# Mutations in a minibinder directed at a glutaredoxin-like domain

The target is a glutaredoxin-like domain from Aliicoccus persicus. Its site spans two helices and nearby loops, where a hydrophobic patch is bordered by mostly acidic side chains. The binder is a 92-residue helical minibinder. All structures and outcomes here come from computed predictions of the interface, and none from measured affinities.

Target sequence: MKLNFYTRNNCMNCDDGEIQLALALEDYPDVIVEKIDIDTSDALLQKYMLEVPVVEHRGKVIQYGQIDFVTILEYVEKNI

Starting binder: SELDEEIEAKIKAIKRLAKELMSQGISPEDREEIRLIARILYNIKQEYKKREENSEASLRILRRLKYLFYQLEKLEKKVELYSSSSSSSSSQ

Backbone model:
């Protein structure tokens, strides 16, 4: 299972989201997180600038904005 | 060690209670409090990984974990009372 994590620098919710994601996945070492900095691409900025942080799986948004580890953990438990 | 076992047990207890509370229909303010507790827990876990192996450092970590768990228990009682009052017309 691979999750995409869209984030940017100087974003408090993004920093919090990364912590929540790490807590959710600590018992699932086989889950890979691809961290994607949206500031590297104008296309990514246009798509995600107002929504970051975003956690996606297979193009489906699991959670955005205020990430909590429970929501992520429940998704992983059901879909792994 | 005995302290390490207690630390790890308390970490698990905090995560379990936080998960249980989040699964209930709690207010946005209470959800944010749990997110803050999770952030503090993560920072304590990083300190635990980097700690010098001595009882003083482990005791400081354990005290902070006990405080976090206490905060979750207070929130649990608040959520319980909130649910009860919304469904009951009489209470003490």
């Amino acid at each position: 299972m691979k999750l995409n994590f869209y984030t940017r620098n100087n974003c408090m919710n993004c920093d919090d989201g990364e912590i929540q994601l790490a807590l959710a996945l600590e018992d699932y070492p086989d889950v890979i997180v691809e961290k994607i900095d949206i500031d590297t691409s104008d296309a990514l900025l246009q798509k995600y600038m107002l929504e970051v942080p975003v956690v996606e799986h297979r193009g489906k948004v699991i959670q955005y904005g205020q990430i909590d580890f429970v929501t992520i953990l429940e998704y992983v438990e059901k879909n792994i | 060690s005995e302290l390490d076992e207690e630390i790890e047990a308390k970490i698990k207890a905090i995560k379990r209670l936080a998960k249980e509370l989040m699964s209930q229909g709690i207010s946005p303010e209470d959800r944010e409090e749990i997110r803050l507790i999770a952030r503090i827990l993560y920072n304590i876990k990083q300190e635990y990984k980097k700690r010098e192996e001595n009882s003083e450092a482990s005791l400081r970590i354990l005290r902070r974990l006990k405080y976090l768990f206490y905060q979750l228990e207070k929130l649990e009682k608040k959520v319980e009372l909130y649910s009860s009052s919304s469904s009951s017309s009489s209470s003490q």

In the starting model, binder helix 1 lies against target Phe69 and Val70, while helix 2 runs past target Ile19 and Gln20 and the loop from Gln66 to Asp68. Each variant is made from, and compared with, the best design so far, called the reference. Residues belong to the binder unless marked as the target's.

## Helix 2 and the hydrophobic patch

The first variant changes Glu32 to Ser, Ala38 to Glu and Tyr42 to Ile. Glu32 only grazes target Gln66, Ala38 rests on target Phe69, and Tyr42 meets target Ile19. The predicted effect is negative, and the binder cannot be placed reliably. A carboxylate beside the hydrophobic patch and the loss of an aromatic ring are both plausible causes.

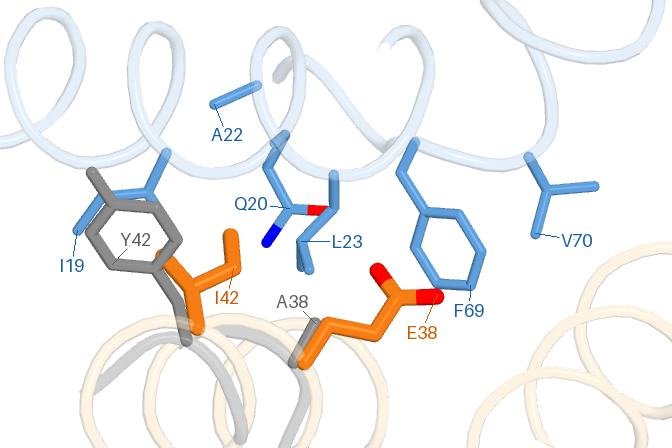
Ala38 to Glu and Tyr42 to Ile, overlaid on the reference pose near target Ile19, Leu23 and Phe69, with old side chains gray, new ones orange and target residues blue. Only one of the repeated predictions is pictured each time, with dashes for its possible hydrogen bonds; the text goes by what most predictions agree on, which may be fewer bonds.

The next variant pairs Ala38 to Pro, at the contact with target Phe69, with Arg64 to Glu in helix 3, which has no stable contact with the target. Its predicted effect is positive, and both mutations enter the reference. Pro38 touches target Gln20 and Leu23 as well as Phe69, while Glu64 stays out of the interface. Lys15 gains a hydrogen bond to the backbone of target Leu23, although Arg31 and Arg35 lose contact with target Asp68. The compact, nonpolar proline ring may suit the patch, but its contribution is not isolated.

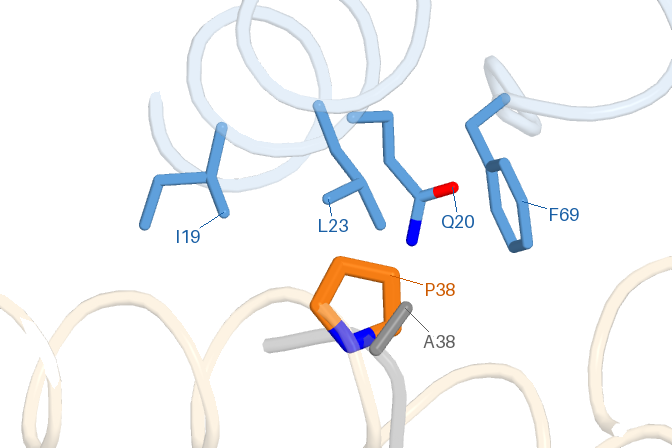
Ala38 to Pro, with target Gln20, Leu23 and Phe69.

Lys19 to Glu is then combined with Pro38 to Ile. Lys19 lies along target Phe69, Val70 and Leu73 and forms a salt bridge with target Glu77, while Pro38 sits against target Gln20, Leu23 and Phe69. Together they have a negative predicted effect. Glu19 loses target Leu73 and Glu77, and Ile38 loses target Gln20. Repulsion from the acidic border and crowding by a branched side chain could each contribute.

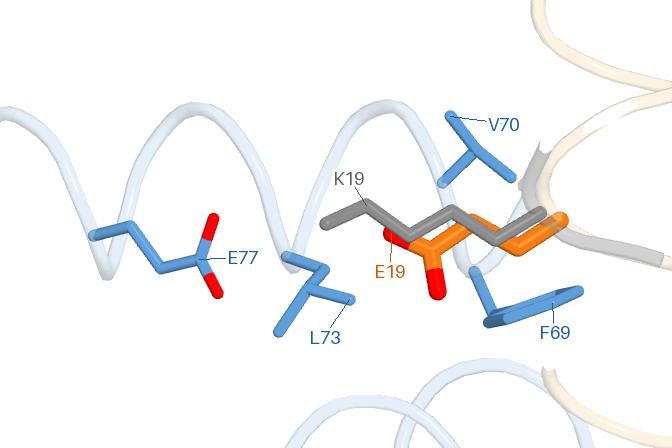
Lys19 to Glu, with target Phe69, Val70, Leu73 and Glu77.

Another variant changes Arg35 to Asn, Pro38 to Arg and Arg39 to Asn. On either side of the proline's contact with the patch, Arg35 touches target Gln66 and hydrogen-bonds with target Gln20 and Ile67, and Arg39 meets target Asp16 and Ile19. The predicted effect is strongly negative, with no dependable model of the complex. The asparagines are probably too short to replace the arginines, and position 38 may lack room for a long, charged residue.

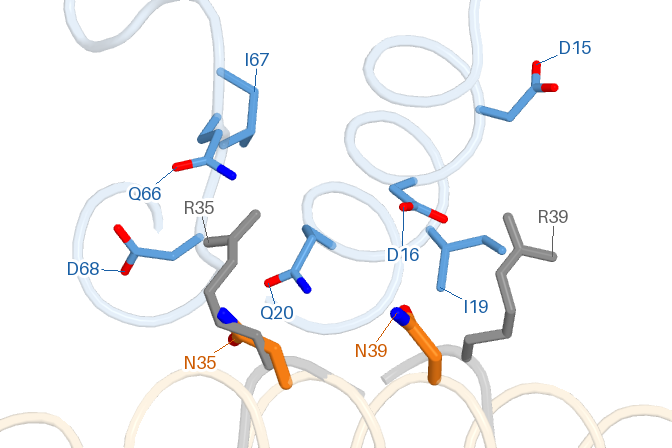
Arg35 to Asn and Arg39 to Asn, overlaid on the reference pose near target Asp16, Ile19, Gln20 and Ile67.

Arg39 to Leu, on its own, replaces a residue that forms a salt bridge with target Asp16 and leans on target Ile19. Here the predicted effect is negative. Leucine keeps the hydrophobic contact but no longer reaches target Asp16, which suggests that a side chain long enough to span both is useful.

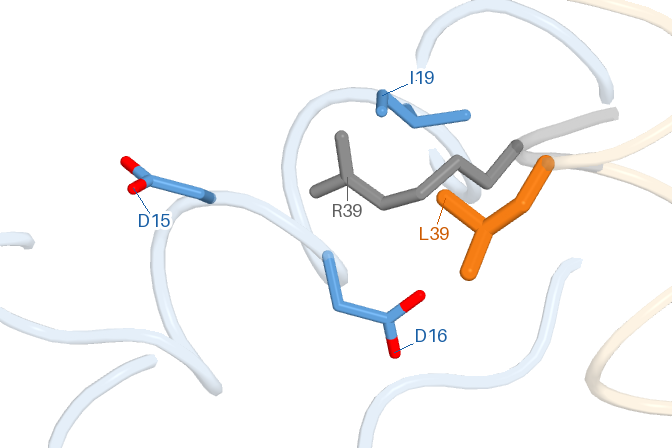
Arg39 to Leu, with target Asp15, Asp16 and Ile19.

## The polar border and the target loop

Ser23 to Phe and Leu41 to Ile alter, respectively, a hydrogen bond to target Glu74 and a nonpolar contact with target Leu23. The pair's predicted effect is negative. Phe23 lies against target Val70 and Glu74 without the hydrogen bond, and Ile41 still meets target Leu23. A ring may be a poor exchange for a hydroxyl at this acidic edge, or the altered branching at position 41 may fit less well.

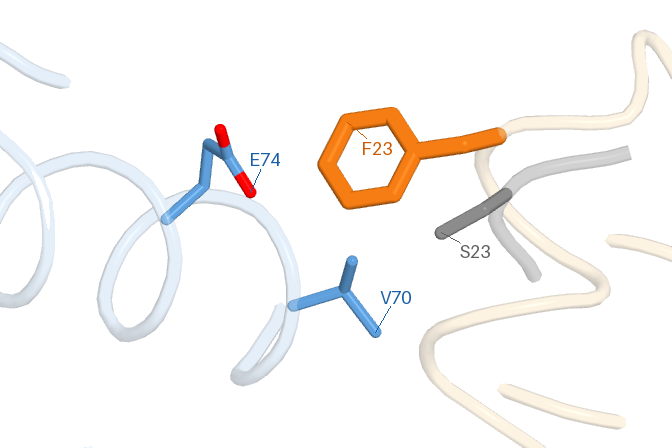
Ser23 to Phe, with target Val70 and Glu74.

Lys15 to Phe comes with Arg35 to Lys. Lys15 forms salt bridges with target Glu26 and Asp27 and hydrogen-bonds to the backbone of target Leu23, while Arg35 engages target Gln20, Gln66 and Ile67. A large negative predicted effect follows, and the binding geometry becomes uncertain. Phenylalanine cannot pair with the acidic residues, and lysine may not reproduce the contacts of arginine's broad, flat end.

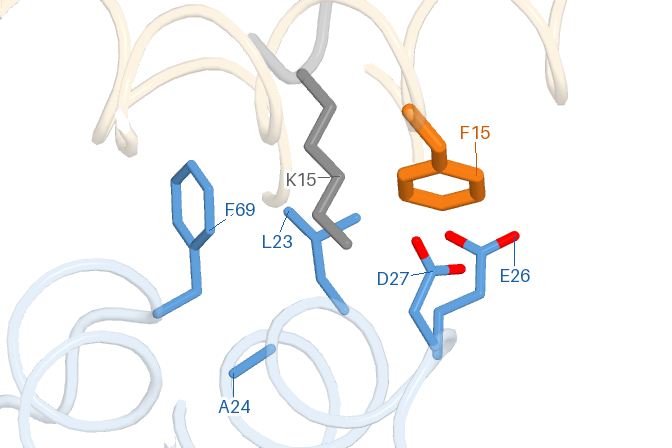
Lys15 to Phe, with target Leu23, Glu26 and Asp27.

Arg35 to Phe is next, at the residue that touches target Gln66 and hydrogen-bonds to the backbone of target Ile67. The predicted effect is positive, and Phe35 is carried forward. That hydrogen bond disappears, but the backbone hydrogen bond to target Gln20 persists, and the ring settles against target Gln20, Gln66, Ile67 and Asp68. Polar residues also offer carbon atoms and flat amide groups to rest on, and this broader fit appears to outweigh the lost bond.

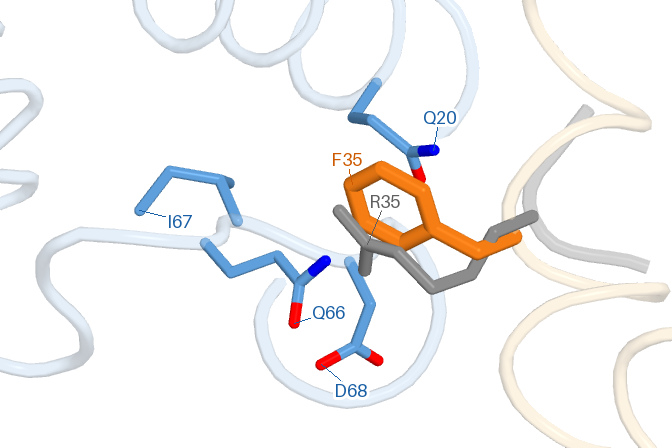
Arg35 to Phe, with target Gln20, Gln66, Ile67 and Asp68.

The following variant changes Lys19 to Ile, Pro38 to Gly and Arg39 to Met. All the old residues touch the hydrophobic patch, and Lys19 and Arg39 also pair with target Glu77 and Asp16, respectively. Their combined predicted effect is positive, making this the reference. Binder Ile19 contacts target Val70, Leu73 and Glu74, Met39 spans target Asp16, Ile19 and Gln20, and Gly38 makes only glancing contact. Arg16 takes over the salt bridge to target Glu77 and Phe35 reaches target Asp16, while Ser23 loses its hydrogen bond. Glycine may let its neighbors settle more closely, though no single mutation can be credited.

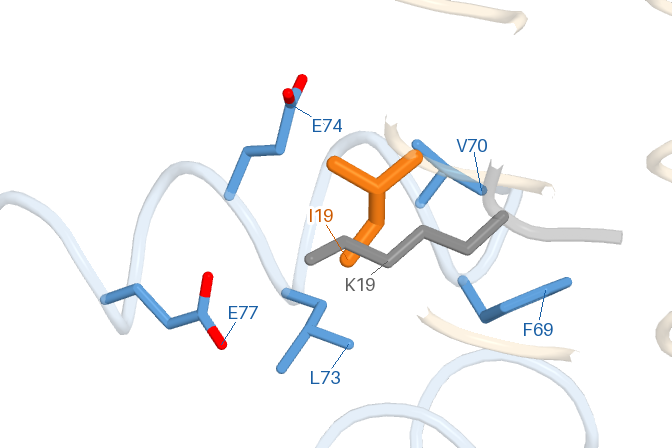
Lys19 to Ile, with target Val70, Leu73, Glu74 and Glu77.

Phe35 to Tyr adds a hydroxyl to the ring lying among target Asp16, Gln20 and the loop. Its predicted effect is strongly negative. Tyrosine retains most of the contacts but loses target Asp16, and the salt bridge from Arg16 to target Glu77 also goes. The hydroxyl may shift the binder in a snug site, although these modest changes do not fully explain so large an effect.

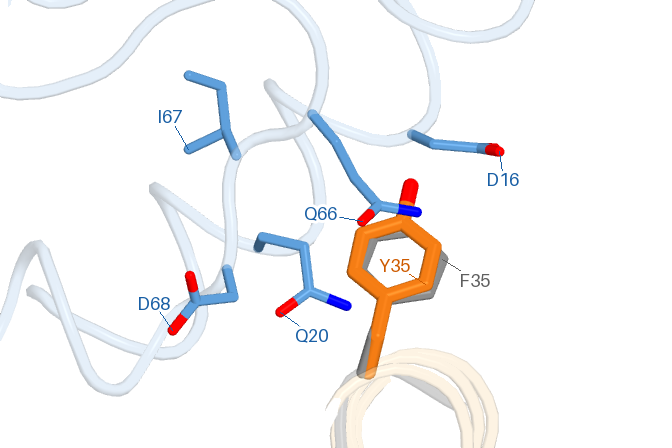
Phe35 to Tyr, with target Asp16, Gln20 and Gln66 to Asp68.

Glu29 to Ala removes a helix 2 charge that has no persistent partner on the target. The predicted effect is about neutral, so the reference keeps Glu29. Alanine likewise makes no lasting contact, consistent with a position outside the interface.

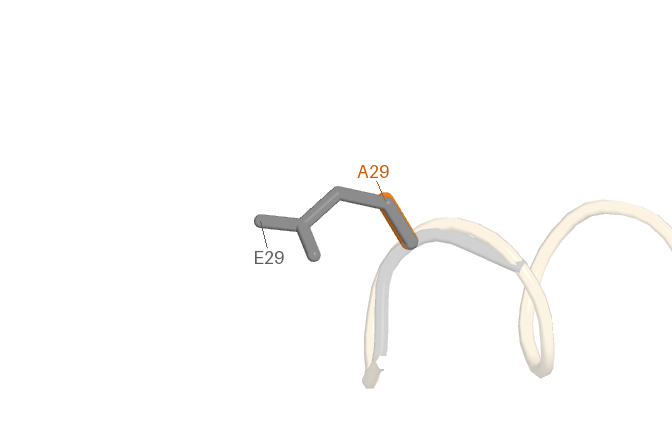
Glu29 to Ala, with no target residue near enough to be drawn.

Phe35 to Glu and Gly38 to Trp replace the ring against the target loop and the glycine that skims target Gln20, Leu23 and Phe69. This variant has a strongly negative predicted effect and yields no trustworthy pose. Glutamate would bring negative charge near target Asp16 and Asp68, and tryptophan probably needs more space than position 38 offers.

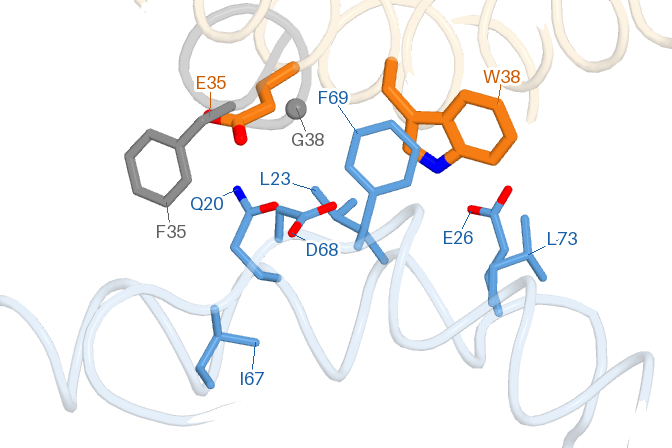
Phe35 to Glu and Gly38 to Trp, with target Gln20, Leu23, Asp68 and Phe69.

## Helix 1 and the target's C-terminal helix

Arg16 to Ile, Ala18 to Leu and Gly38 to Ile are made together. Arg16 pairs with target Glu77, and both small residues face target Phe69. The predicted effect is negative by a wide margin. Ile16 has no stable target contact, Leu18 and Ile38 both touch target Phe69, and the hydrogen bonds from Glu32 to target Gln66 and from Phe35 to target Gln20 are lost. Added bulk over the patch may displace helix 2, compounding the missing salt bridge.

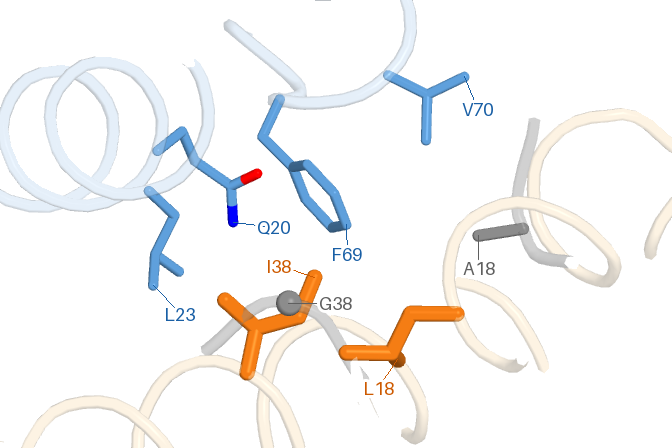
Gly38 to Ile and Ala18 to Leu, with target Gln20, Leu23, Phe69 and Val70.

Lys10 to Glu, at a position with no regular target contact, accompanies binder Ile19 to Leu, which faces target Val70, Leu73 and Glu74. The result is a negative predicted effect. Leu19 no longer touches target Leu73, and contacts along helix 2 rearrange. Isoleucine's shape may fit better, but adding negative charge to the binder of an acidic target could also matter.

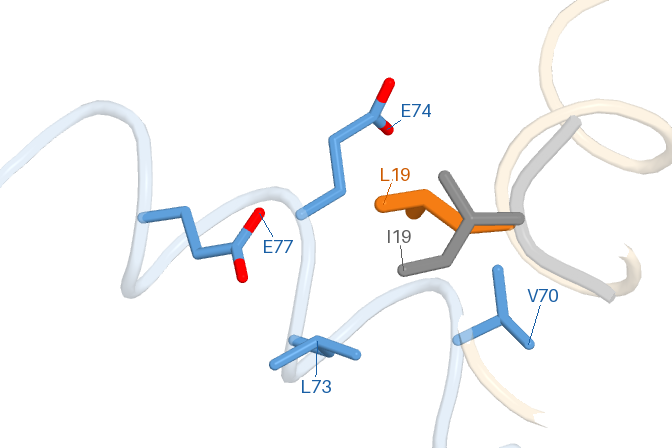
Binder Ile19 to Leu, with target Val70, Leu73 and Glu74.

Arg16 to Met and Ala18 to Phe change the partners of target Glu77 and Phe69, respectively. Their predicted effect is large and negative, leaving the binder's placement unresolved. Methionine cannot form the salt bridge, and a ring in place of alanine's methyl group may collide with target Phe69.

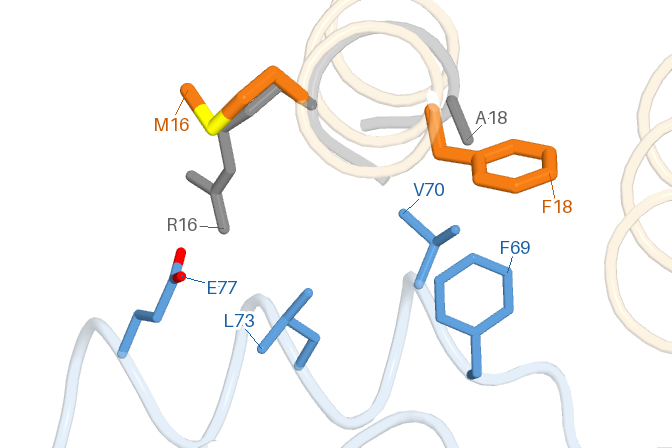
Ala18 to Phe and Arg16 to Met, with target Phe69, Val70, Leu73 and Glu77.

## Helix 2 along target Ile19 to Glu26

Tyr42 to Leu exchanges the aromatic residue on target Ile19 for a smaller aliphatic one. The predicted effect is strongly negative. No reliable complex emerges, so new contacts cannot be assigned, but hydrophobicity alone seems insufficient here.

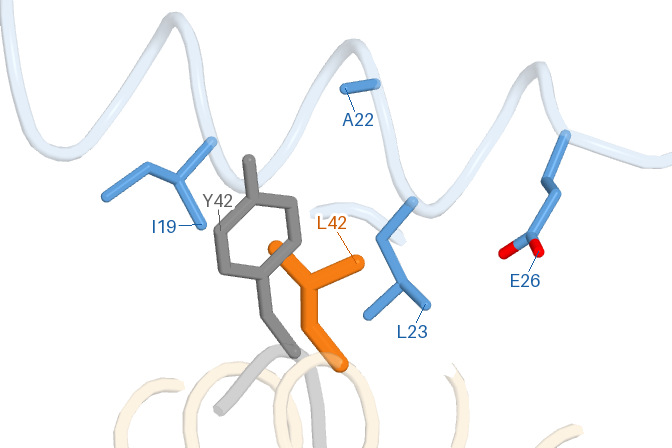
Tyr42 to Leu, with target Ile19, Ala22 and Leu23.

Lys45 to Val shortens a side chain that lies against target Glu26 and forms a salt bridge with it. The predicted effect is strongly positive, and Val45 joins the reference. Valine still touches target Glu26, while Tyr42 gains contact with target Leu23 and Lys15 with target Leu73. An exposed salt bridge often contributes little, and the shorter side chain may allow closer seating against the hydrophobic patch.

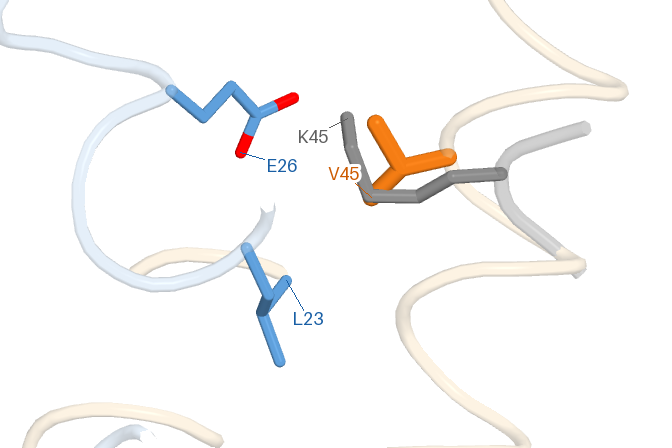
Lys45 to Val, with target Leu23 and Glu26.

Tyr42 to Ile replaces a ring that now covers target Ile19, Ala22 and Leu23. This mutation has a large negative predicted effect, and no well-defined pose is found. As with leucine, the likely reason is that an aliphatic side chain lacks tyrosine's reach and flat surface, though the hydroxyl could also play a part.

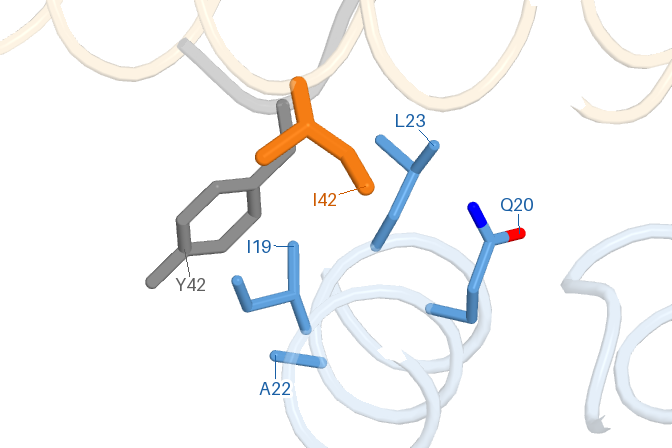
Tyr42 to Ile, with target Ile19, Gln20, Ala22 and Leu23.

## The interface as a whole

The best design is the Val45 variant, whose predicted effect relative to the start is strongly positive and whose interface is modelled with confidence. It carries Lys19 to Ile, Arg35 to Phe, Ala38 to Gly, Arg39 to Met, Lys45 to Val and Arg64 to Glu.

Final binder: SELDEEIEAKIKAIKRLAIELMSQGISPEDREEIFLIGMILYNIVQEYKKREENSEASLRILRELKYLFYQLEKLEKKVELYSSSSSSSSSQ

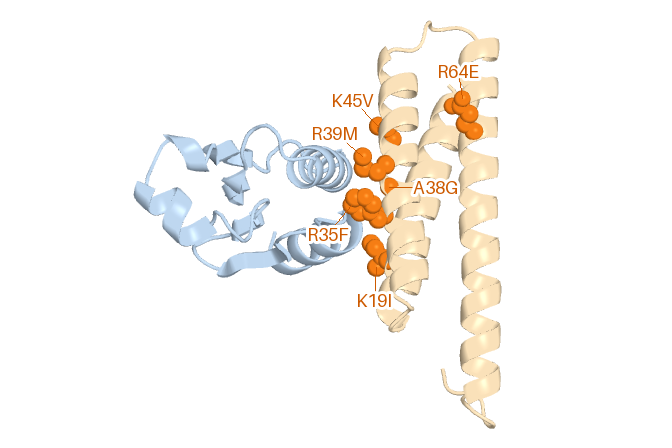
The final complex, with the target pale blue, the binder pale orange and side chains that differ from the start as orange spheres.

The predictions favor a closely fitted, largely nonpolar binder face. Single mutations give the clearest support for phenylalanine at position 35 against the target loop, tyrosine at 42 over target Ile19, Ala22 and Leu23, and a compact valine at 45 beside target Glu26. Combined mutations suggest, less firmly, small residues at 18 and 38 opposite target Phe69, isoleucine at 19 against target Val70 and Leu73, and a long side chain such as methionine at 39. At the acidic border, the favored design keeps Lys15 paired with target Glu26 and Asp27, and Arg16 with target Glu77.

The predictions disfavor tyrosine at 35, leucine or isoleucine at 42, and leucine in place of arginine at 39. Bulky residues at 18 or 38, glutamate at 19, 35 or 38, and loss of the positive charge at 15 or 16 also appear best avoided, although each occurs only alongside other mutations.